Q: What chemical problem does this site pose for a binder? The target is thioredoxin from Neorickettsia, possibly one domain of it, and the binder is a 66-residue miniprotein.
Target sequence: MDLITELKPTDRIALEDDQLSIVEFYLPTCKACNNFASTYEELAQENQEVKFYKMNVTSSKGESPSQTWKVRAVPTVAVFAGSVSPDNELARILGNKPKETIQRLLEEYKPS
Starting binder sequence: NHHNRRGNAEGAIFDLELVGEAMREARRRGASEETLRRFFEAAAQGDSFDEMREAVAAFVRQQRQQ

The two are predicted to dock like this:
Amino acid sequence: MDLITELKPTDRIALEDDQLSIVEFYLPTCKACNNFASTYEELAQENQEVKFYKMNVTSSKGESPSQTWKVRAVPTVAVFAGSVSPDNELARILGNKPKETIQRLLEEYKPS
Amino acid sequence: NHHNRRGNAEGAIFDLELVGEAMREARRRGASEETLRRFFEAAAQGDSFDEMREAVAAFVRQQRQQ
């Protein structure tokens, strides 16, 4: 079963205000992103109360979805409570970071 | 920024702004879309930030020599 949902850069997700979500911004040809994939899958398996998404930030013809979501580097993960939209981000972590680093970010924002 | 530049896989990133700026400049100098696509894919294959940065620098030098 696929616990991680692919988003398009134009997608906006309306969720209950206390629903925690995380989005990985990635490129399919990026080696750092490919190396991070197993960490992200493990996090999704271990945190099924959190909604996991991923978004391919490939730019075609000079436009960049990274400008909309302010993504300067990949992989990057960003955390949202409630709506998943560019203006509603709580925090982010840049780079291929250890699972425990991402887990601590999720724990910080989980509803009490 | 000496302490933040490492050749290891942990914390590795692909810097979209750096790569994007190089591609925009090359396009202004007449690089083909195929040349830009090959560069983008090559930069994305690096194992480390240093490898990606070096690929970008080499591409920029090549474009300036044309």
């Amino acid at each position: 079963m696929d616990l991680i949902t692919e988003l398009k850069p134009t997608d906006r997700i309306a969720l209950e205000d206390d629903q925690l979500s995380i989005v990985e911004f990635y490129l399919p040809t990026c080696k750092a992103c490919n190396n991070f994939a197993s960490t992200y899958e493990e996090l999704a398996q271990e945190n099924q109360e959190v909604k996991f998404y991923k978004m391919n930030v490939t730019s075609s013809k000079g436009e960049s979805p990274s400008q909309t979501w302010k993504v300067r580097a990949v992989p990057t993960v960003a955390v949202f409570a409630g709506s998943v939209s560019p203006d509603n981000e709580l925090a982010r972590i840049l780079g291929n970071k250890p699972k425990e680093t991402i887990q601590r970010l999720l724990e910080e924002y989980k509803p009490s | 920024n000496h302490h933040n530049r490492r050749g290891n896989a942990e914390g590795a990133i692909f810097d979209l702004e750096l790569v994007g700026e190089a591609m925009r400049e090359a396009r202004r100098r007449g690089a083909s879309e195929e040349t830009l696509r090959r560069f983008f894919e090559a930069a994305a294959q690096g194992d480390s930030f240093d490898e990606m940065r070096e690929a970008v620098a080499a591409f920029v030098r090549q474009q300036r020599q044309q």

A: The site mixes two kinds of surface. Target residues Leu27, Cys30, Ala73, Val74 and Pro75 offer a small, largely nonpolar patch, while Lys31, Arg72, Lys97 and Arg104 surround it with positive charge. A binder has to cover the first without leaving the second unanswered. It can also hydrogen-bond to exposed target backbone.

Q: How does the starting binder meet it?

A: Its loop before helix 1 carries Ile13, against the target's Ala73, and Phe14, against Leu27 and Val74. Leu16, early in helix 1, covers Val71, Arg72 and Ala73, and Glu17 forms a salt bridge with Arg72. Around the end of helix 2, Ala44 shares a backbone hydrogen bond with Lys31, the Gln45 side chain bonds to the backbone of Thr29, and Asp47 pairs with Lys31. Every structure and every verdict on binding here is a computer prediction, not a measurement.

Q: The first step makes four replacements: Leu16 to Ala, Gln45 to Trp, Gly46 to Ala and Arg61 to Gln. What happens?

A: Together they are predicted to weaken binding, so the parent stays as it is. In the parent, Leu16 covers target residues Val71 to Ala73, Gln45 holds Thr29, Gly46 only grazes Lys31, and Arg61, in helix 3, has no steady contact. The variant has no reliable modelled pose, so its new contacts are unknown. Alanine's small side chain probably covers less nonpolar surface than leucine's, but the four effects can't be separated.

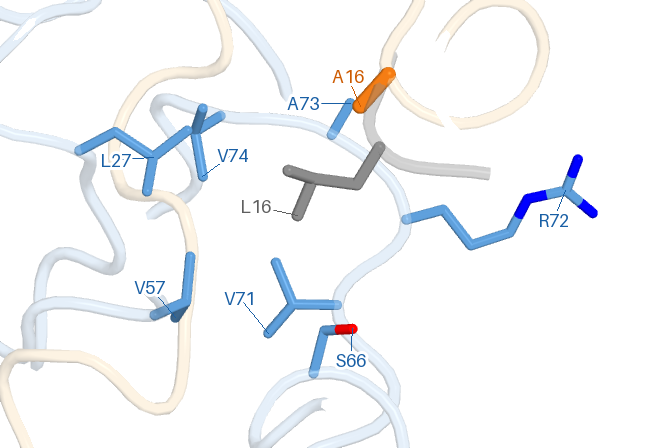
Leu16 to Ala, with the old side chain in gray, the new one in orange and target residues including Val71, Arg72 and Ala73 in blue; the variant is laid onto the earlier pose. In every panel, a dashed line is a polar contact in that particular model; a bond that most other predictions lack is treated as absent in the text.

Q: Next, Leu16 to Ala comes with Ala44 to Ser. How does this pair fare?

A: The pair is predicted to impair binding, and the parent is kept. Leu16 has the same role as before, and Ala44, in helix 2, contributes its backbone bond to the target's Lys31. Again the model settles on no dependable pose. Lost nonpolar surface at position 16 is a likely contributor, though serine's share remains unknown.

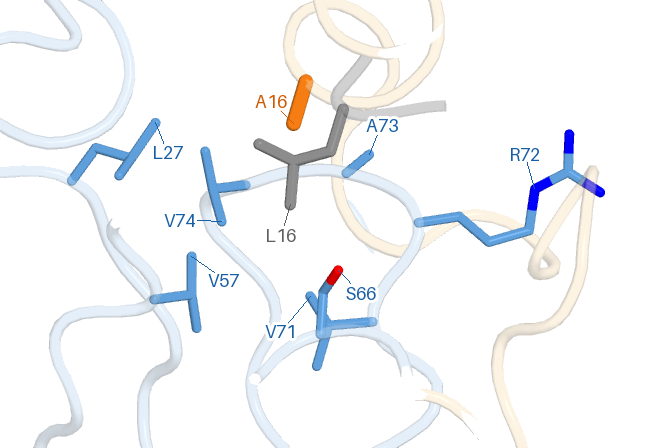
Leu16 to Ala near the target's Val71, Arg72, Ala73 and Val74, with the variant laid onto the earlier pose.

Q: Now a single replacement in the loop before helix 1: Ala9 to Val. Does it matter?

A: It is predicted to be neutral, and the parent is unchanged. Ala9 makes only slight contact with the target's Asn96, and Val9 does the same. A little extra nonpolar bulk seems to find nothing new to cover.

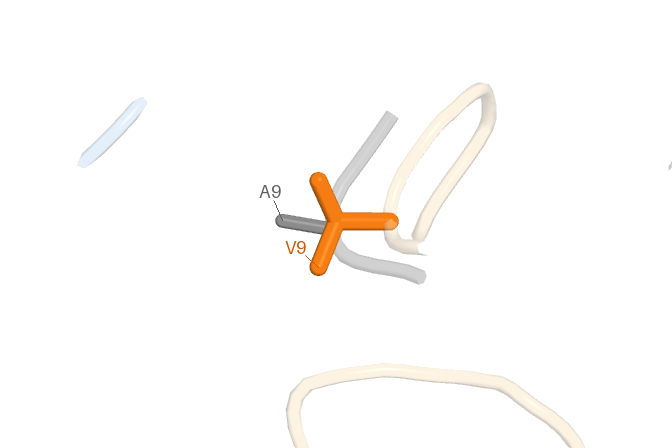
Ala9 to Val in the binder's loop, with no target residue close enough to be drawn.

Q: Leu16 to Asn is the only replacement in the following step. What is the prediction?

A: It is predicted to be deleterious, so Leu16 remains in the parent. Leucine rests against Val71, Arg72 and Ala73 of the target, and its backbone bonds with Arg72. No trustworthy pose shows what asparagine does instead. The likely reason is polarity: an amide group is a poor substitute for a nonpolar side chain here.

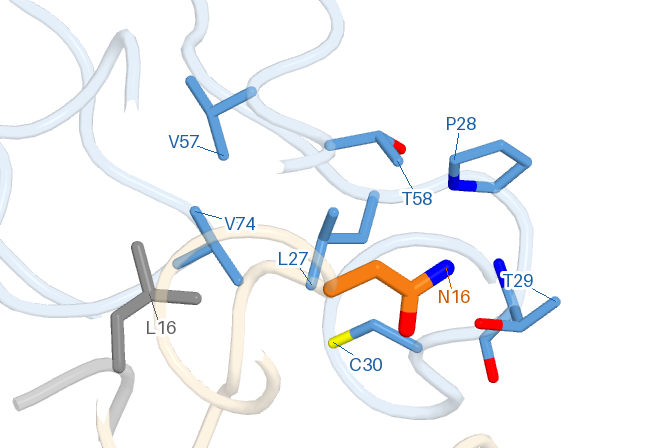
Leu16 to Asn near the target's Leu27, Cys30 and Val74, with the variant laid onto the earlier pose.

Q: Two loop residues change next: Ala12 to Phe and Phe14 to Tyr. What do they do together?

A: Predicted affinity decreases, and neither is carried forward. In the parent, Ala12 shares a backbone hydrogen bond with the target's Asn96, while Phe14 covers Leu27 and Val74 and bonds to Val74 through its backbone. The variant's placement is too uncertain to say which contacts survive. Phenylalanine's bulk at position 12 may be hard to fit, but the tyrosine could equally be at fault.

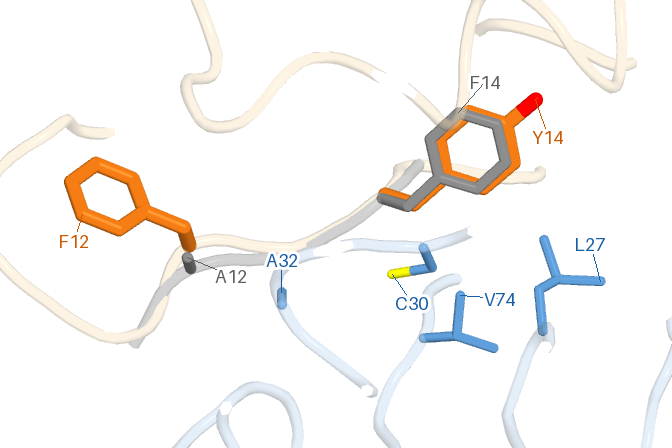
Ala12 to Phe and Phe14 to Tyr near the target's Leu27, Cys30, Ala32 and Val74.

Q: What about Ile13 to Pro with Asp47 to Ala?

A: The combination is predicted to be damaging, leaving the parent in place. Ile13, in the loop, sits against the target's Ala73; Asp47, in the loop after helix 2, forms a salt bridge with Lys31. The new pose is unreliable, but alanine has no charge with which to answer that lysine. Proline's separate effect can't be judged.

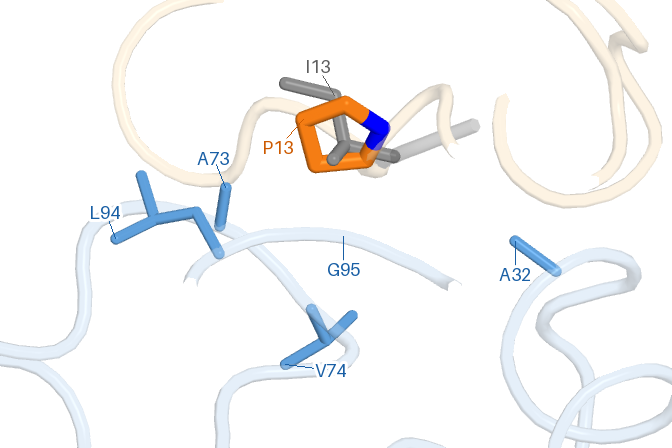
Ile13 to Pro near the target's Ala73, Val74, Leu94 and Gly95.

Q: The same loop changes again: Ile13 to Met and Phe14 to Ile. And this time?

A: The pair is predicted to improve binding, and both replacements enter the parent. Met13 keeps Ala73 and adds the target's Gly95. Ile14 gives up Leu27 for Cys30 while retaining Val74 and the backbone bond there, and Leu16 now reaches Val74 too. Two flexible or compact nonpolar side chains may suit this patch better than the originals, but the credit is shared.

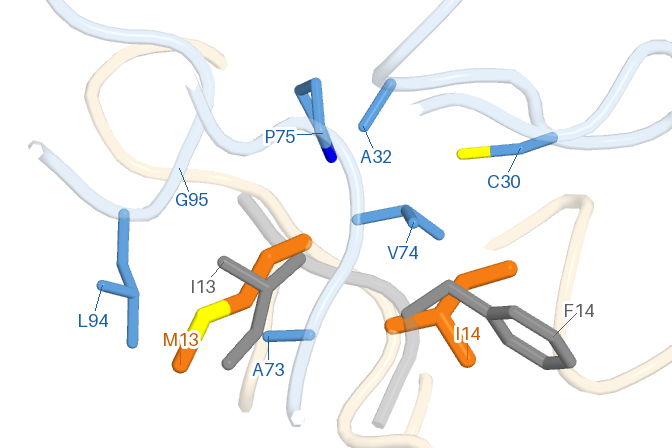
Ile13 to Met and Phe14 to Ile near the target's Cys30, Ala73, Val74 and Gly95.

Q: Gly46 to Ala now stands alone, in the loop after helix 2. What does one added methyl group do?

A: It is predicted to be beneficial by a large margin, and Ala46 joins the parent. The contacts don't explain this, since both residues only brush the target's Lys31. Alanine does allow the backbone less freedom than glycine, so a steadier loop is one possible reason.

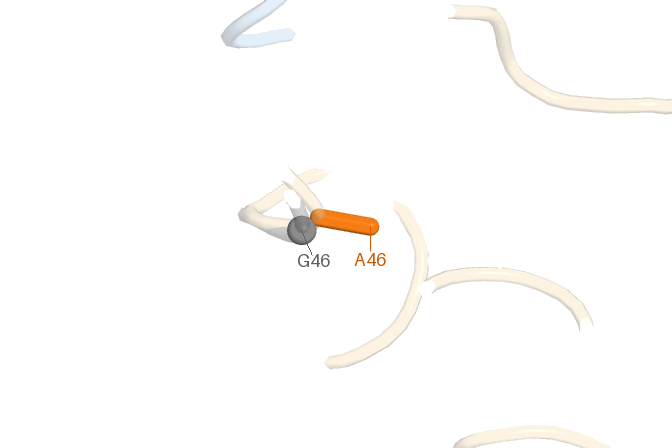
Gly46 to Ala in the loop after helix 2, with no target residue close enough to be drawn.

Q: Four replacements follow: Ala12 to Ser, Leu16 to Phe, Glu17 to Val and Ala46 to Ser. Where do they lead?

A: As a set they are predicted to weaken binding, and the parent holds. Ser12 keeps the backbone bond with the target's Asn96, and Phe16 even gains Leu27 and Val71. Ser46 touches Lys31 and Ala32 lightly. The clear loss is at position 17 in helix 1, where valine has no charge to pair with Arg72. That may outweigh the added aromatic contact, though no single replacement is isolated.

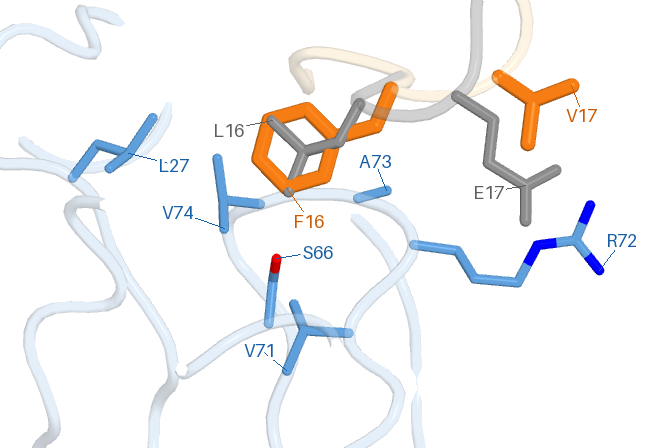
Leu16 to Phe and Glu17 to Val near the target's Leu27, Val71, Arg72 and Val74.

Q: Another four: Ala9 to Ser, Ile14 to Ala, Glu17 to Lys and Asp47 to Glu. What is the outcome?

A: Predicted affinity decreases sharply, and none is kept. The parent's Ile14 covers Cys30 and Val74, Glu17 pairs with Arg72, and Asp47 pairs with Lys31; Ala9 has no steady contact. No convincing pose emerges for the variant. Lys17 would put a positive charge where the target already has one, a plausible part of the problem, but the blame can't be divided.

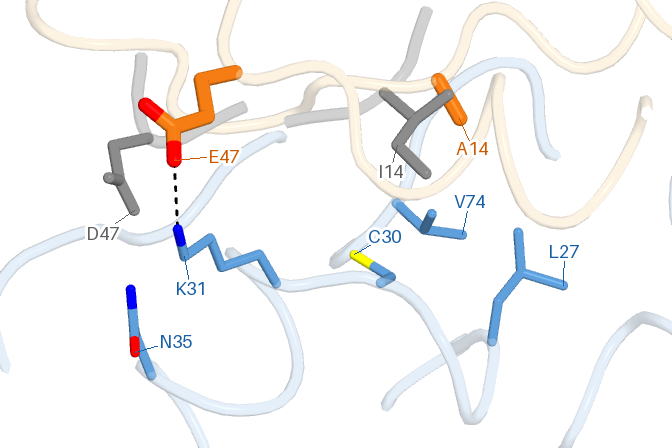
Ile14 to Ala and Asp47 to Glu near the target's Cys30, Lys31 and Val74.

Q: Ile14 to Tyr is tested by itself. How does the loop take it?

A: Badly: this replacement alone is predicted to be strongly deleterious, so Ile14 stays. Tyr14 exchanges the target's Cys30 for Leu27 and keeps both Val74 contacts, while Leu16 loses its hold on Val74. The side chain is larger and carries a polar hydroxyl, which may suit this nonpolar spot less well than compact isoleucine.

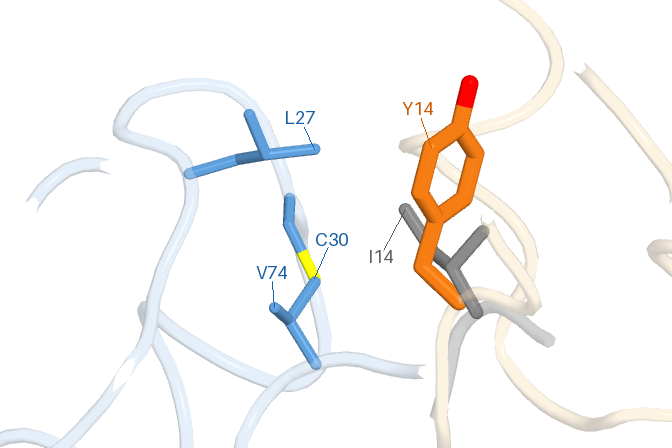
Ile14 to Tyr near the target's Leu27, Cys30 and Val74.

Q: Ala12 to Met is paired with Glu17 to Lys. Does the pair help or hurt?

A: It is predicted to impair binding, and the parent is retained. Met12 gains the target's Ala32 and keeps its backbone bond to Asn96, where Gly11 adds another. Yet Lys17 loses the salt bridge and only skims Arg72, and Ile14 no longer rests against Val74. Like charges at position 17 offer a likely reason, with methionine's effect unresolved.

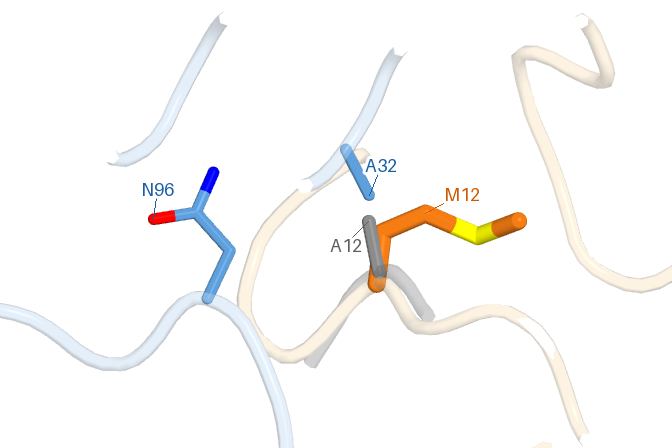
Ala12 to Met near the target's Ala32 and Asn96.

Q: Ile14 to Met comes with Ala44 to Pro. What changes?

A: The two are predicted to be highly damaging, and the parent does not change. The whole pose shifts. Met14 keeps Cys30 and its backbone bond to Val74 but loses the side-chain contact there. Pro44 gives up the backbone bond to the target's Lys31, and Gln45 releases Thr29. New contacts from Leu16 to Leu27 and Val57, and from Phe40 to Thr58, do not compensate. Proline's restricted backbone may be a cause, but methionine changes at the same time.

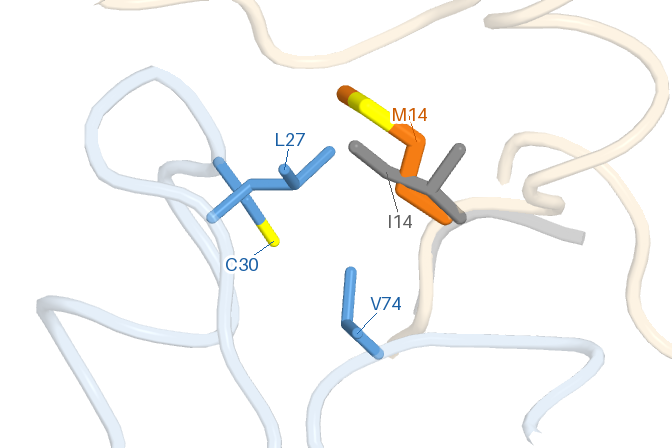
Ile14 to Met near the target's Leu27, Cys30 and Val74.

Q: Next are Ala9 to Arg in the loop and Phe49 to Tyr in helix 3. What follows?

A: Predicted affinity increases, and both become part of the parent. Arg9 lightly touches the target's Asn35 and Asn96, and Gly11 gains a backbone bond with Asn96. Position 49 has no steady target contact before or after. Arginine's longer polar side chain may help by reaching those asparagines, but tyrosine's contribution is unknown.

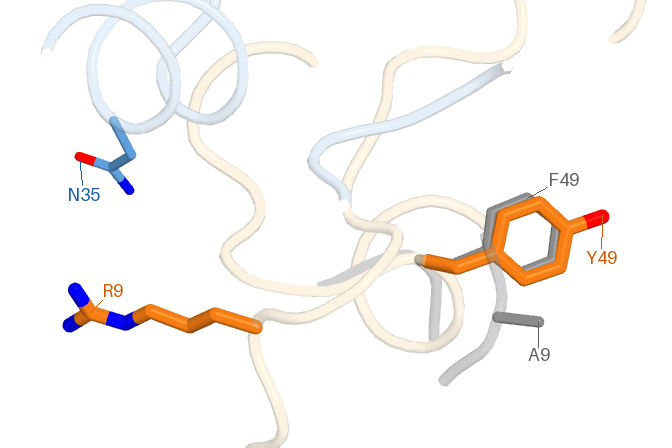
Ala9 to Arg and Phe49 to Tyr, with the target's Asn35 drawn and the old binder laid onto the new pose.

Q: Four more arrive together: Gly11 to Leu, Ala12 to Phe, Met13 to Ile and Ala44 to Tyr. Can the interface absorb them?

A: The prediction says no: the set is expected to weaken binding greatly, and the parent stands. Gly11 and Ala12 share backbone bonds with the target's Asn96, Met13 covers Ala73 and Gly95, and Ala44 bonds to Lys31. The model can't place the variant dependably. Large side chains at three small positions may simply crowd the interface, but no one replacement can be singled out.

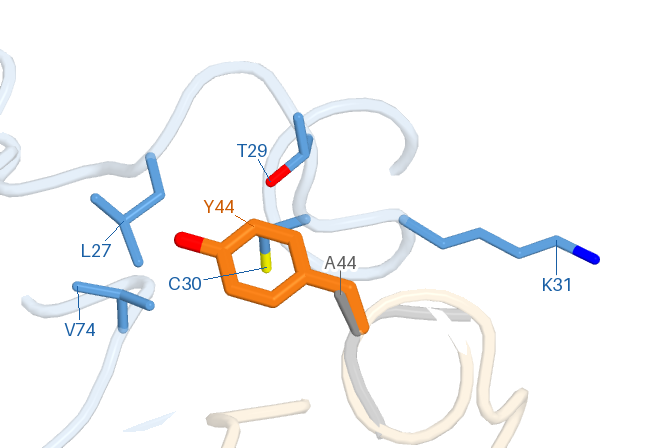
Ala44 to Tyr near the target's Leu27, Thr29, Cys30 and Lys31, with the variant laid onto the earlier pose.

Q: Then Asn8 to Glu, Arg9 to Ala, Ala55 to Val and Ala58 to Arg. What is predicted?

A: Together they are predicted to be advantageous, and all four are carried forward, returning position 9 to its original alanine. Glu8, in the loop, lightly touches the target's Lys97 and Thr101, Ala9 forms a backbone bond to Lys97, and Met13 gains Leu94. In exchange, Glu10 loses Pro98 and Gly11 loses its bond to Asn96. Glutamate's negative charge suits nearby Lys97, a possible reason. Positions 55 and 58, in helix 3, have no steady target contact, so their share is unclear.

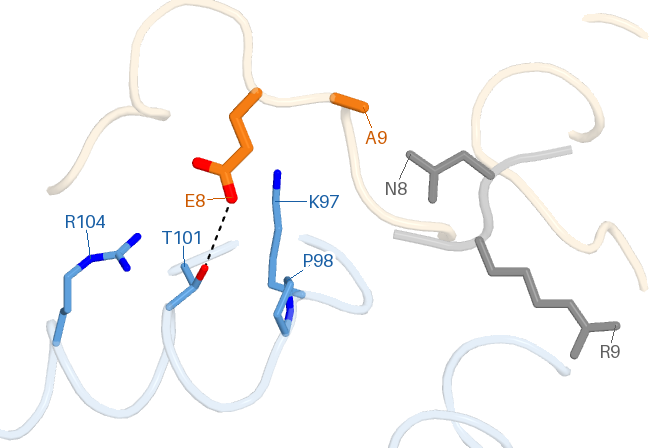
Asn8 to Glu and Arg9 to Ala near the target's Lys97, Pro98, Thr101 and Arg104, with the old binder laid onto the new pose.

Q: Ala44 to Ile is a lone replacement in helix 2. What does the larger side chain bring?

A: It is predicted to be deleterious, so Ala44 remains. Ile44 gains the target's Thr29 and Cys30 and keeps the backbone bond to Lys31. Meanwhile Met13 loses Ala73 and Leu94, and Ile14 loses Cys30. The added bulk probably displaces contacts worth more than those it makes.

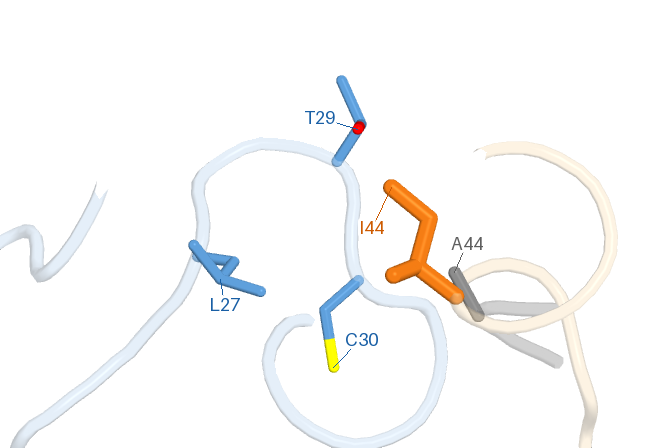
Ala44 to Ile near the target's Leu27, Thr29 and Cys30.

Q: Two subtle ones: Glu10 to Asp and Gln45 to Glu. How do they score?

A: The pair is predicted to weaken binding, and the parent is unaltered. Asp10 loses the light contact with Lys97, and Glu45 swaps the side-chain bond to the backbone of Thr29 for a slight touch on Lys31. Elsewhere, Ala9 loses its bond to Lys97, Phe40 leaves Leu27 and Asp47 no longer packs against Lys31. Losing glutamine's amide at position 45 may matter, but aspartate's role is not separated.

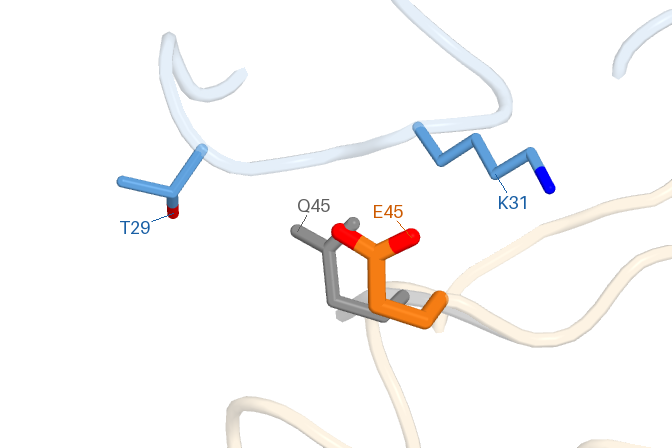
Gln45 to Glu near the target's Thr29 and Lys31.

Q: And Met13 to Gln with Ala46 to Leu?

A: Predicted affinity falls by a large margin, and the parent survives again. Met13 covers the target's Ala73, Leu94 and Gly95, while Ala46 grazes Lys31. The variant yields no pose worth reading closely. Glutamine's polar end is a likely mismatch for that mostly nonpolar surface, though leucine at 46 may also do harm.

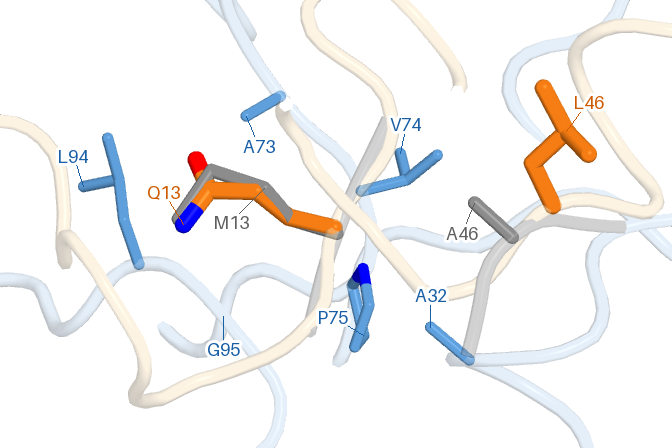
Met13 to Gln and Ala46 to Leu near the target's Ala73, Val74, Leu94 and Gly95.

Q: Which design is best overall?

A: It is the parent formed when Glu8, Ala9, Val55 and Arg58 came in. Relative to the start it also carries Met13, Ile14, Ala46 and Tyr49. It is predicted to bind far better than the starting design, with a confidently modelled interface, but whether it really binds is unknown.
Final binder sequence: NHHNRRGEAEGAMIDLELVGEAMREARRRGASEETLRRFFEAAAQADSYDEMREVVARFVRQQRQQ

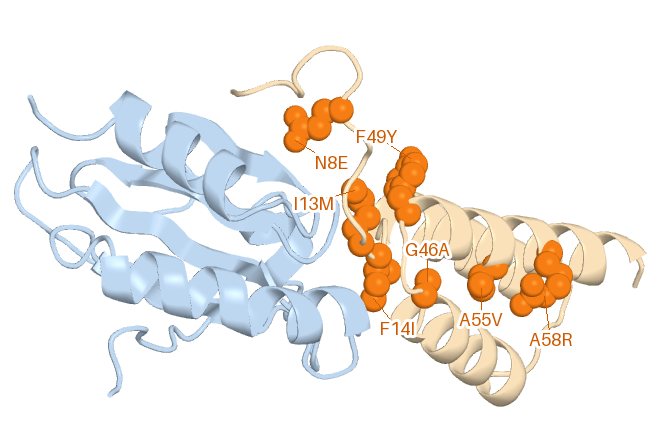
The whole final complex, with the target in pale blue, the binder in pale orange and the side chains that differ from the start as orange spheres.

Q: So what does this target want from a binder?

A: The predictions favor a compact nonpolar core. Leu16 suits the surface around Arg72, Ala73 and Val74; asparagine alone is predicted to be worse there, and alanine and phenylalanine fare poorly in company. Ile14 suits Cys30 and Val74: tyrosine alone costs a great deal, while alanine and methionine appear only in combinations that fall far. Met13 is favored against Ala73, Leu94 and Gly95, though its replacements were never tested alone.

Around that core, charge should answer charge. Glu17 faces Arg72 and Asp47 faces Lys31, and every set that alters either is predicted to be worse, though always with other changes present. Glu8 near Lys97 is promising but equally unisolated. Gln45 seems worth keeping for its bond to the backbone of Thr29.

Some positions need to be small. Ala44 keeps its backbone bond to Lys31 without crowding its neighbors, and isoleucine alone is predicted to hurt. Larger residues at Gly11 and Ala12 appear only in sets that do worse. Ala46 is strongly favored over glycine, for reasons the contacts don't show. The changes in helix 3 came with others, so they teach little by themselves. What to avoid, then, is polarity in the core, positive charge facing Arg72, and bulk where the backbones meet.